Researcher: The target is a STAS-like domain-containing protein from Alphaproteobacteria, possibly one domain of a longer chain.
Target sequence: MNTVVFSIAKDFSPHPGPRYAKQGANSGESLRQHLMKILRDHPTKLLIDLDGTKGIGSSFLDEAFGGLVRSEHMSKNDLLNCFEFRSTLDPSYIVEIIDSINRAEPAATH
The starting binder is an antibody Fv, with heavy chain HC and light chain LC, each numbered sequentially.
Starting design: VH: QVQLVQSGAEVKKPGSSVKVSCKASGGSLRLYIISWVRQAPGQGLEWMGGIVPMLDVTNYAQKFQGRVTITADESTSTAYMELSSLRSEDTAVYYCARGTLFLNLGFDIWGQGTMVTVSS VL: DIQMTQSPSTLSASVGDRVTITCRASRDISSYLAWYQQKPGKAPKLLIYLASTLQSGVPSRFSGSGSGTEFTLTISSLQPDDFATYYCQQQYNRLLLTFGGGTKVEIK

Predicted starting complex, target first:
Amino acid sequence: MNTVVFSIAKDFSPHPGPRYAKQGANSGESLRQHLMKILRDHPTKLLIDLDGTKGIGSSFLDEAFGGLVRSEHMSKNDLLNCFEFRSTLDPSYIVEIIDSINRAEPAATH
Amino acid sequence: QVQLVQSGAEVKKPGSSVKVSCKASGGSLRLYIISWVRQAPGQGLEWMGGIVPMLDVTNYAQKFQGRVTITADESTSTAYMELSSLRSEDTAVYYCARGTLFLNLGFDIWGQGTMVTVSS
Amino acid sequence: DIQMTQSPSTLSASVGDRVTITCRASRDISSYLAWYQQKPGKAPKLLIYLASTLQSGVPSRFSGSGSGTEFTLTISSLQPDDFATYYCQQQYNRLLLTFGGGTKVEIK
Repeated sequence: MNTVVFSIAKDFSPHPGPRYAKQGANSGESLRQHLMKILRDHPTKLLIDLDGTKGIGSSFLDEAFGGLVRSEHMSKNDLLNCFEFRSTLDPSYIVEIIDSINRAEPAATH
Repeated sequence: QVQLVQSGAEVKKPGSSVKVSCKASGGSLRLYIISWVRQAPGQGLEWMGGIVPMLDVTNYAQKFQGRVTITADESTSTAYMELSSLRSEDTAVYYCARGTLFLNLGFDIWGQGTMVTVSS
Repeated sequence: DIQMTQSPSTLSASVGDRVTITCRASRDISSYLAWYQQKPGKAPKLLIYLASTLQSGVPSRFSGSGSGTEFTLTISSLQPDDFATYYCQQQYNRLLLTFGGGTKVEIK
């Protein structure tokens, strides 16, 4: 099993957009849906590379990664084992991602 | 520049508990995994458990489940490991170690170790 | 749990020898493996992470290789400072870590 590198700039968009797909292109919601498809198709670790974009908004990061807990029902443990993050040019993105995961409330399950 | 400074050696009776502290000096516990590793005399390294303080996520090795509690206080940059129902075979040096939460760069900073002796 | 089997448990060698230590994981751990050196009375010291990346300040005579389930630590020319015990550690499951049993490198 190998780590799959996913570059937001190269594999998604150098211009990450708004929170939701209905608000515009390249949304955090759209990124989240892409990442979930990759994980469903391939049991792997994903290294998310945040370098190389023209800037990433807090609402984009919250929907892409906080949404893994809220909408995709991933536990924090699963997230910590499925994802790696790299942001060497702006390490604050990693802090924002972790804050978003920490704040996220899982949906109720039955 | 960052150091992990552990509390001093302890001598304990069987059946009691011990709580070892691990303070990050010159840095923070945020964005890190803090692990506790013990080493009985003449033996190898044994992982006991770890904590991700920012996410309040803990996990323990099955051998210690129910006897170990690992906590952290981000305001003092201090992690704690408490081991209860001590037995003579718990005599060991107990280490704390720090690793990055992501990028998996190993445990680059270790505490000096705390000797815990359990004897009647 | 991911079990790590390390061999040999003890190795006798002379200064200048090439030393090879192996570590086997019970399942595929990709390249998520670290090597540590420990001297008596001291905490372990990180030598190598991600199977083959040398930690800053570690002499170039140390090297690591492998992926999946089999890994090696090599010391190309053993020095007096290298007589120590060496441990591998899987880092694939970052919330449930395991060490190999250790390899003590002794003077012949």
Structures and outcomes here are all computed, not measured: each effect on binding is inferred from how a structure prediction model judges the interface. I'll write HC or LC before every binder residue, so a residue with neither label is the target's.

Researcher: The first round changes two residues in the third HC loop: F102D and N104G. If these were the only differences from the starting design, would predicted binding remain the same?

Modeller: No, it is predicted to decrease. HC Phe102 starts out packed against Leu80, Phe85 and Ile98, a greasy patch, while HC Asn104 only grazes Glu84. Neither replacement is placed with confidence. A likely reason is that a charged aspartate suits that patch poorly, though the pair can't be separated. The starting design stays the best so far.

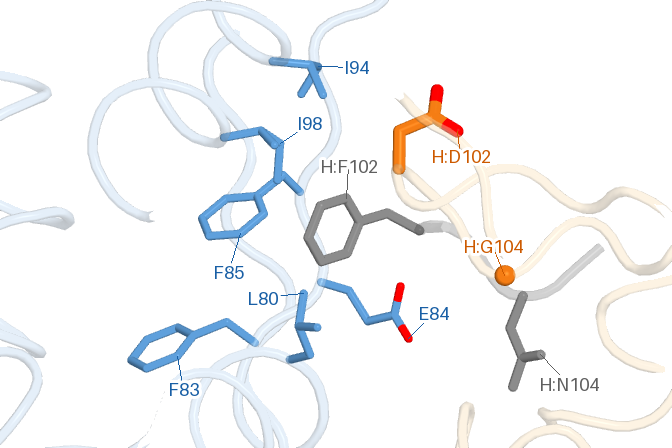
Close-up of HC F102D and N104G, with the old side chains in gray, the new ones in orange and the target's Leu80, Phe83, Glu84, Phe85, Ile94 and Ile98 in blue. Dashes in these pictures mark polar contacts in a single prediction; the description keeps to bonds found in a majority of the models.

Researcher: Next, L55W in the second HC loop together with Y32A in the first LC loop. Does this pair favour predicted binding or disfavour it?

Modeller: It disfavours it, by the model's reckoning. HC Leu55 sits on the helices, touching Leu80, Ile98, Ile101 and Asn102. LC Tyr32 works at the other side, hydrogen-bonding to Thr3 and packing on Lys45. Neither new residue gets a confident position. Alanine has no ring or hydroxyl to replace what tyrosine offers, which may explain part of the loss; the share owed to tryptophan is unknown. Neither substitution is kept.

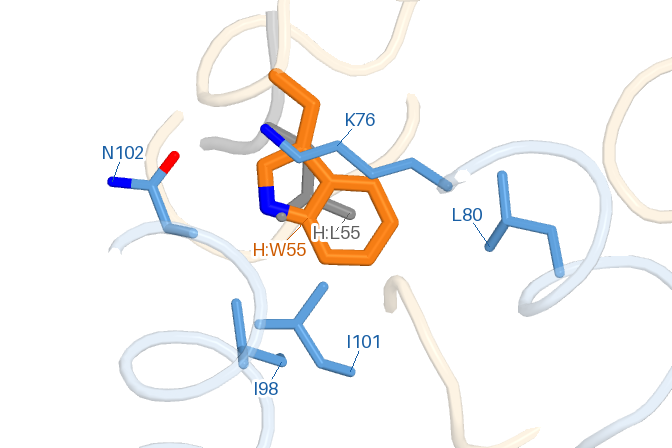
Close-up of HC L55W with the target's Lys76, Leu80, Ile98, Ile101 and Asn102.

Researcher: Back to the third HC loop, with F102N and L103F side by side. How would they change the modelled interaction with the target?

Modeller: They would weaken it, according to the prediction. HC Phe102 again gives up its packing on Leu80, Phe85 and Ile98. Its neighbour HC Leu103 packs on Arg86 and hydrogen-bonds to Glu84 through its own backbone. The model is unsure where either new side chain goes. Asparagine is polar and lacks a ring, so it probably makes a poor substitute on a greasy surface, but the effect of L103F can't be read separately. The starting design remains the reference.

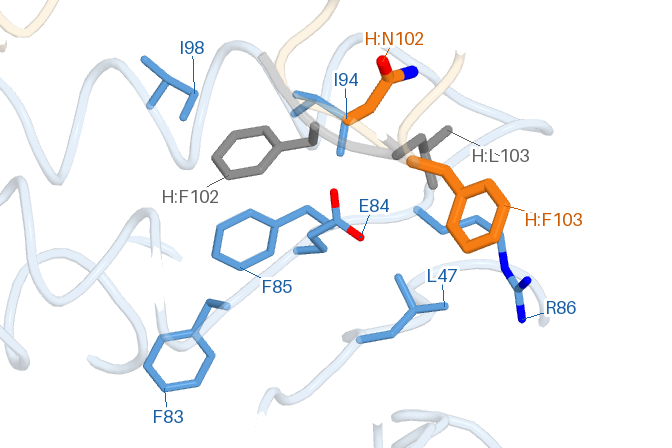
Close-up of HC F102N and L103F with the target's Leu47, Phe83, Glu84, Phe85, Arg86, Ile94 and Ile98.

Researcher: This round pairs L31V in the first HC loop with Y32G in the first LC loop. Good or bad for predicted binding?

Modeller: Bad, and by a large margin in the prediction. HC Leu31 packs on Val95 and Ile98 of a helix; LC Tyr32 has its hydrogen bond to Thr3 and its packing on Lys45. Both replacements lack a confident placement. Glycine removes the whole tyrosine side chain, a probable contributor, while valine is only slightly smaller than leucine. The two costs stay entangled, and both changes are dropped.

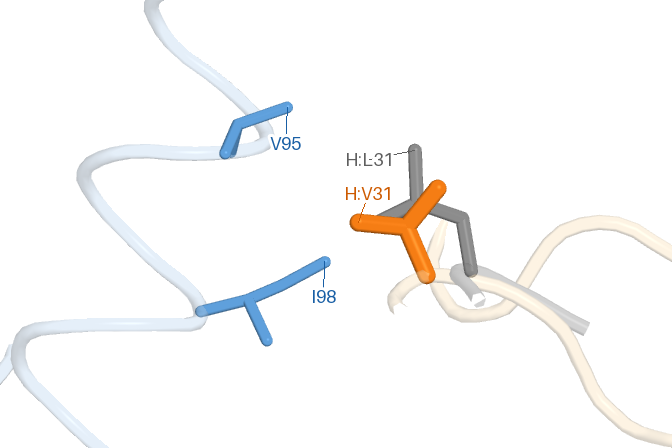
Close-up of HC L31V with the target's Val95 and Ile98.

Researcher: Now a single substitution, L101F, in the third HC loop. What does it do to the binder's predicted affinity for the target?

Modeller: It lowers it greatly, as modelled. HC Leu101 packs on Leu80 and Ile98, and the phenylalanine that replaces it can't be placed with confidence. Both side chains are greasy, so polarity isn't the issue; the larger ring may simply not fit where leucine does. With nothing else changed, the loss belongs to this position. HC Leu101 stays.

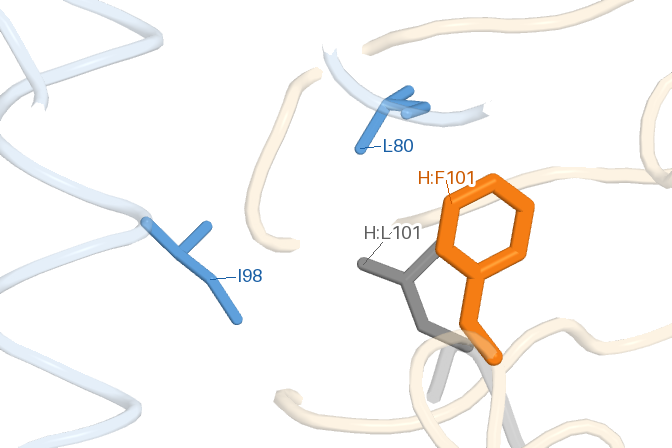
Close-up of HC L101F with the target's Leu80 and Ile98.

Researcher: Next come N104A in the third HC loop and S30L in the first LC loop. Is this a neutral change as far as predicted binding goes?

Modeller: No, it's beneficial, and the predicted gain is large. LC Ser30 uses its side chain to hydrogen-bond to the backbone of Met1; LC Leu30 packs on Met1 instead. HC Ala104 now hydrogen-bonds to Glu84 through its backbone, where HC Asn104 made only slight contact. Elsewhere, LC Tyr32 adds a hydrogen bond to Glu84 and HC Phe102 reaches Ile94, while HC Arg30 loses its salt bridge with Asp99. Greasy leucine against methionine is a plausible source of gain, but this round doesn't divide the credit. Both substitutions carry forward in the new best design.

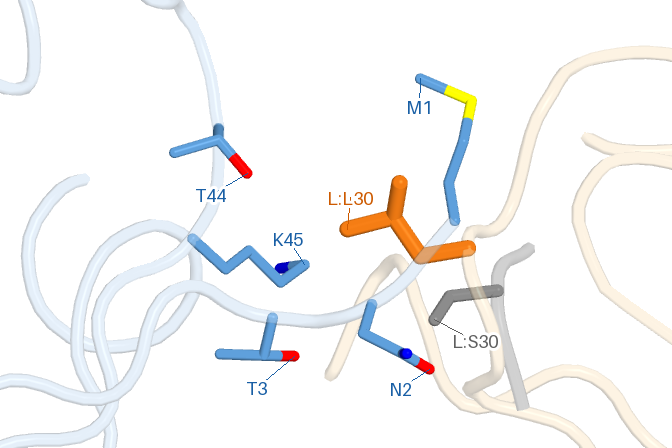
Close-up of LC S30L with the target's Met1, Asn2, Thr3, Thr44 and Lys45.

Researcher: Starting from that design, take L30V and N93S, both in LC. If they were the only differences from it, would predicted binding remain the same?

Modeller: No, it would decrease sharply, on this prediction. LC Val30 packs on Asn2 rather than Met1. LC Ser93 touches Asn81 only lightly, just as LC Asn93 does. HC Val57 also loses contact with Leu80, and LC Leu95 with Asn77. The shorter valine may not cover Met1 as leucine does, though N93S could share the blame. LC Leu30 and LC Asn93 are retained.

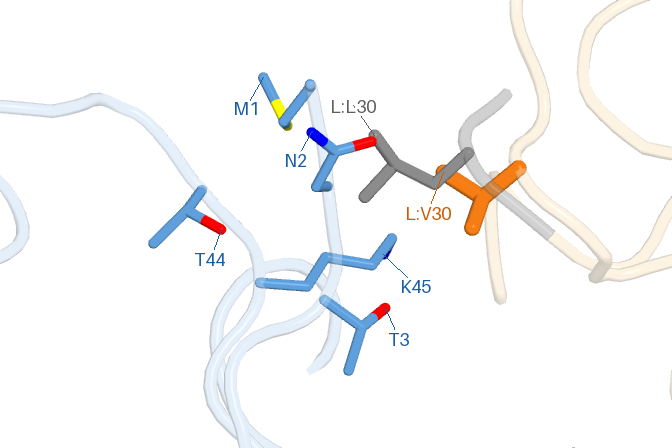
Close-up of LC L30V with the target's Met1, Asn2, Thr3, Thr44 and Lys45.

Researcher: Two neighbours in the first LC loop change next: L30S and Y32T. Do they favour predicted binding or disfavour it?

Modeller: They strongly disfavour it in the model. Beforehand, LC Leu30 packs on Met1, and LC Tyr32 hydrogen-bonds to Thr3 and Glu84 while packing on Lys45 and Glu84. Afterwards, neither residue has a confident position. Threonine keeps a hydroxyl but has no ring, so the loss of tyrosine's broad surface probably matters. How much comes from L30S is unclear here. The best design so far is unchanged.

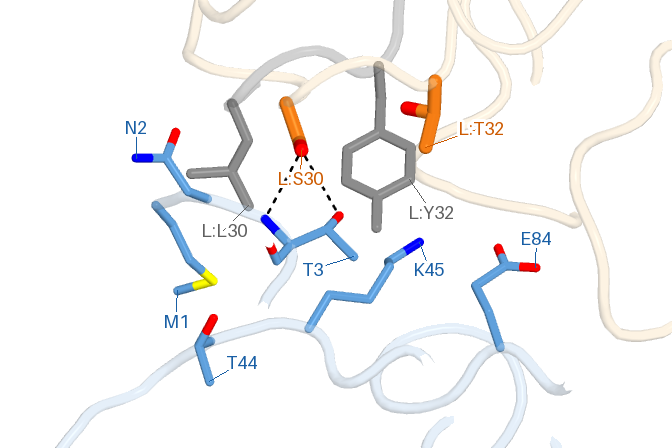
Close-up of LC L30S and Y32T with the target's Met1, Asn2, Thr3, Thr44, Lys45 and Glu84.

Researcher: Consider F102Y in the third HC loop with T53S in the second LC loop. How would they change the modelled interaction with the target?

Modeller: They would strengthen it, the prediction says. HC Tyr102 keeps the backbone-to-backbone hydrogen bond with Phe85 and the packing on Phe85 and Ile94, but gives up Leu80 and Ile98. Around it, HC Arg30 forms a salt bridge with Asp99, HC Leu31 packs on Ile98 and HC Met54 packs on Asp99. LC residue 53 has no steady contact with the target in either form. Tyrosine retains the aromatic ring, which may be why the swap is tolerated; the contacts don't settle where the gain arises. Both substitutions join the best design.

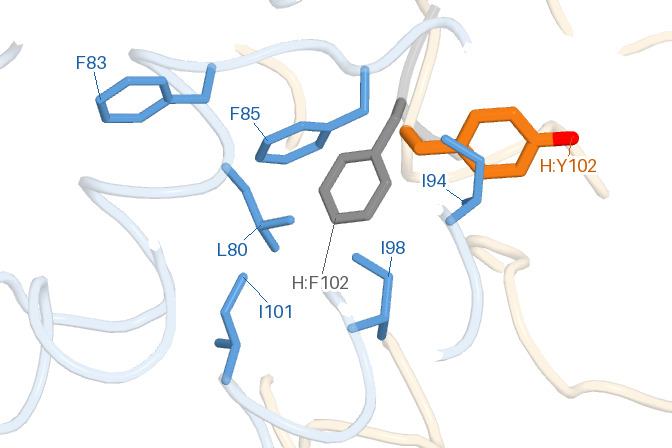
Close-up of HC F102Y with the target's Leu80, Phe83, Phe85, Ile94, Ile98 and Ile101.

Researcher: What about A104N alone, restoring asparagine in the third HC loop? Good or bad for predicted binding?

Modeller: Neither good nor bad; the model puts it about level. HC Asn104 makes the same backbone hydrogen bond to Glu84 as HC Ala104, and HC Leu101 gains packing on Leu80. Since the bond comes from the backbone, the side chain probably matters little here. The best design keeps alanine.

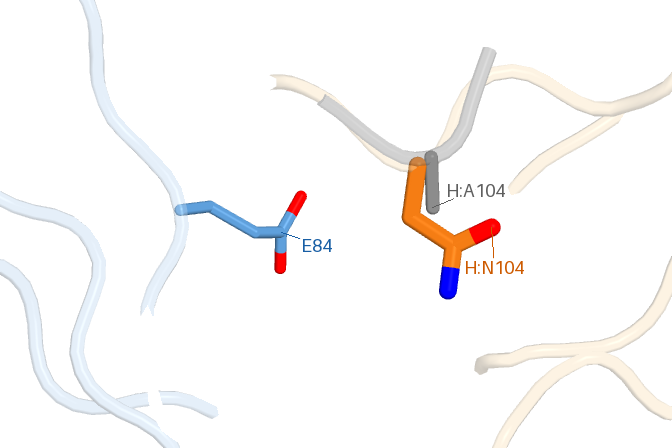
Close-up of HC A104N with the target's Glu84.

Researcher: L31V returns in the first HC loop, this time with S31R in the first LC loop. What do they do to the binder's predicted affinity?

Modeller: They lower it by a wide margin, as computed. HC Leu31 packs on Ile98, whereas HC Val31 only brushes Val95. LC residue 31 makes slight contact with Asn2 whether it is serine or arginine. Valine's shorter side chain may cover the helix less well, but the added positive charge on LC could also contribute. Neither change is adopted.

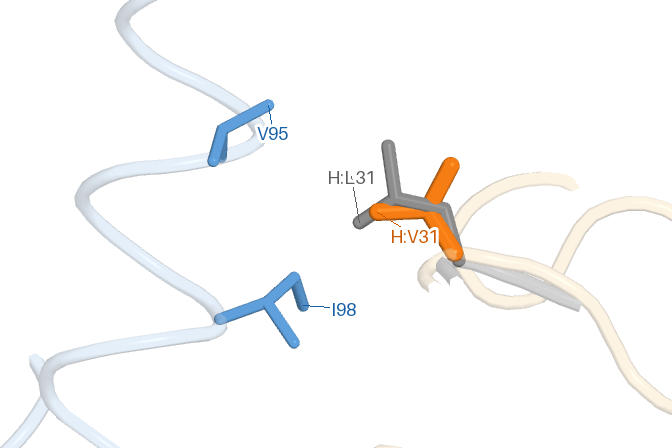
Close-up of HC L31V with the target's Val95 and Ile98.

Researcher: Now L31F and Y102I, both in HC. Is this pair a neutral change as far as predicted binding goes?

Modeller: No, it's detrimental, with a large predicted drop. HC Leu31 packs on Ile98; HC Tyr102 packs on Phe85 and Ile94 and shares a backbone-to-backbone hydrogen bond with Phe85. The model can't confidently place either replacement. Isoleucine is greasy but not aromatic, so greasiness alone may not be enough at HC 102, with the caveat that L31F changes too. Both originals stay.

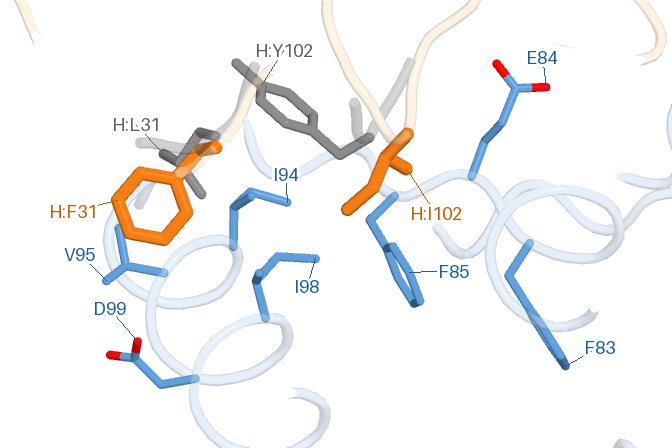
HC Y102I and L31F laid onto the earlier design's pose, with the target's Phe83, Glu84, Phe85, Ile94, Val95, Ile98 and Asp99.

Researcher: Take L30S by itself in the first LC loop. If it were the only difference from the best design so far, would predicted binding remain the same?

Modeller: No, it would decrease, according to the model. LC Leu30 packs on Met1; LC Ser30 makes only faint contact with Met1, Asn2 and Thr3. HC Leu31 picks up packing on Val95, but that doesn't rescue the score. Small, polar serine likely offers too little greasy surface for Met1. This isolates a benefit for LC Leu30, which remains.

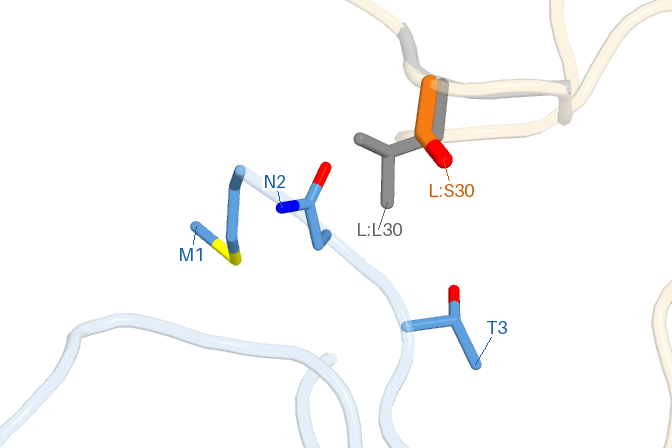
Close-up of LC L30S with the target's Met1, Asn2 and Thr3.

Researcher: Another single substitution: Y102R in the third HC loop. Does it favour predicted binding or disfavour it?

Modeller: It disfavours it heavily, by prediction. HC Tyr102's packing on Phe85 and Ile94, and its backbone hydrogen bond with Phe85, give way to an arginine with no confident placement. Arginine is long enough to reach, but it is charged and has no aromatic ring, which probably suits these greasy neighbours badly. HC Tyr102 is kept.

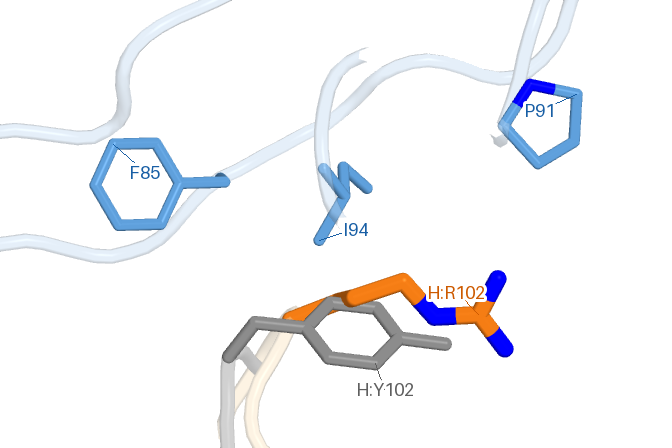
Close-up of HC Y102R with the target's Phe85, Pro91 and Ile94.

Researcher: And Y102E in HC, combined with L30S in LC? How would they change the modelled interaction with the target?

Modeller: They would weaken it severely, the model suggests. HC Glu102 keeps the backbone hydrogen bond with Phe85 and packing on Ile94, but loses its packing on Phe85. LC Ser30 again has only faint contact with Met1, Asn2 and Thr3. L30S alone is predicted to cost less than this pair, so glutamate probably adds harm, perhaps through its charge and missing ring. The best design so far stands.

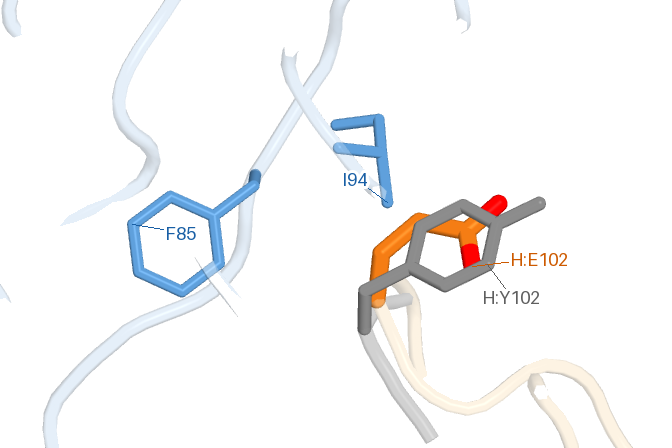
Close-up of HC Y102E with the target's Phe85 and Ile94.

Researcher: In the second HC loop, M54R. Good or bad for predicted binding?

Modeller: Good: the prediction improves plainly. HC Met54 packs on Ile98 and Asp99 and makes a backbone hydrogen bond to Asn102. HC Arg54 keeps the packing on Ile98 and forms a salt bridge with Asp99, though that backbone bond goes. HC Leu31 also gains packing on Ile94 and Val95. Positive arginine facing negative aspartate is the likely advantage. As the only change, M54R earns the credit and enters the best design.

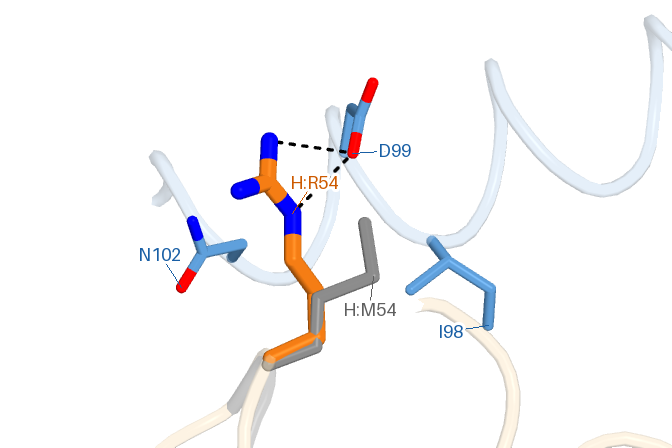
Close-up of HC M54R with the target's Ile98, Asp99 and Asn102.

Researcher: Then Y102N and L103W, adjacent in the third HC loop. What do they do to the binder's predicted affinity?

Modeller: They lower it, in the model's view. The side chain of HC Asn102 hydrogen-bonds to the backbone of Ser87, and the residue still packs on Ile94, but packing on Phe85 is gone. HC Trp103 moves onto Leu47 and Arg86. Meanwhile HC Arg30 loses its salt bridge with Asp99, and HC Ala104 its backbone bond to Glu84. New contacts evidently don't compensate; the missing ring at HC 102 may be one reason, with L103W's part unresolved. Neither is kept.

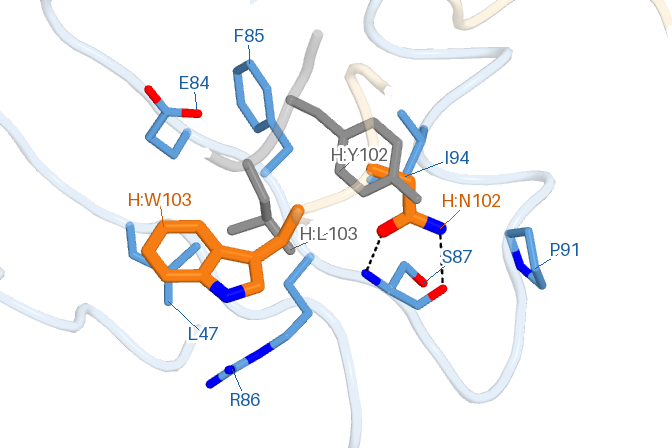
HC Y102N and L103W, the old binder laid onto the new pose, with the target's Leu47, Glu84, Phe85, Arg86, Ser87, Pro91 and Ile94.

Researcher: Which design ends up best overall, and what does it carry?

Modeller: The one formed by M54R. Relative to the start it has M54R, F102Y and N104A in HC, and S30L and T53S in LC. It is predicted to bind far better than the starting design.
Final design: VH: QVQLVQSGAEVKKPGSSVKVSCKASGGSLRLYIISWVRQAPGQGLEWMGGIVPRLDVTNYAQKFQGRVTITADESTSTAYMELSSLRSEDTAVYYCARGTLYLALGFDIWGQGTMVTVSS VL: DIQMTQSPSTLSASVGDRVTITCRASRDILSYLAWYQQKPGKAPKLLIYLASSLQSGVPSRFSGSGSGTEFTLTISSLQPDDFATYYCQQQYNRLLLTFGGGTKVEIK

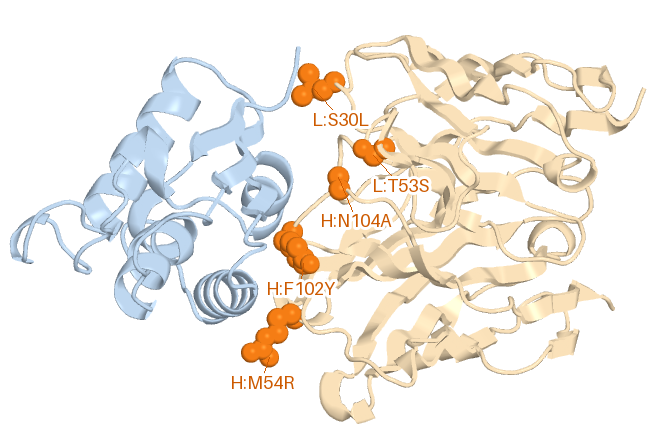
The whole final complex, target in pale blue and binder in pale orange, with the side chains that differ from the start as orange spheres.

Researcher: So what does this target want from a binder?

Modeller: The predictions favor an aromatic residue at HC 102, beside Phe85 and Ile94. Phenylalanine works and tyrosine sits in the best design, while every charged, asparagine or isoleucine version loses, though only arginine is tested alone. HC 101 favors leucine over bulkier phenylalanine. HC 31 also appears to want leucine against the helix around Val95 and Ile98; valine and phenylalanine fail there, but always with partners.

At HC 54, arginine pays off opposite Asp99, and HC Arg30 can pair with the same aspartate. On the LC side, position 30 favors leucine against Met1: serine alone is worse, and valine loses in company. LC Tyr32 looks worth keeping for Thr3, Lys45 and Glu84, since alanine, glycine and threonine all appear in losing pairs. HC 104 is permissive between alanine and asparagine.

What to avoid, then, is charge or lost aromaticity at HC 102, extra bulk at HC 101, and a small polar residue at LC 30. HC Leu55 and HC Leu103 are safest left alone, but the evidence there is tangled with other changes.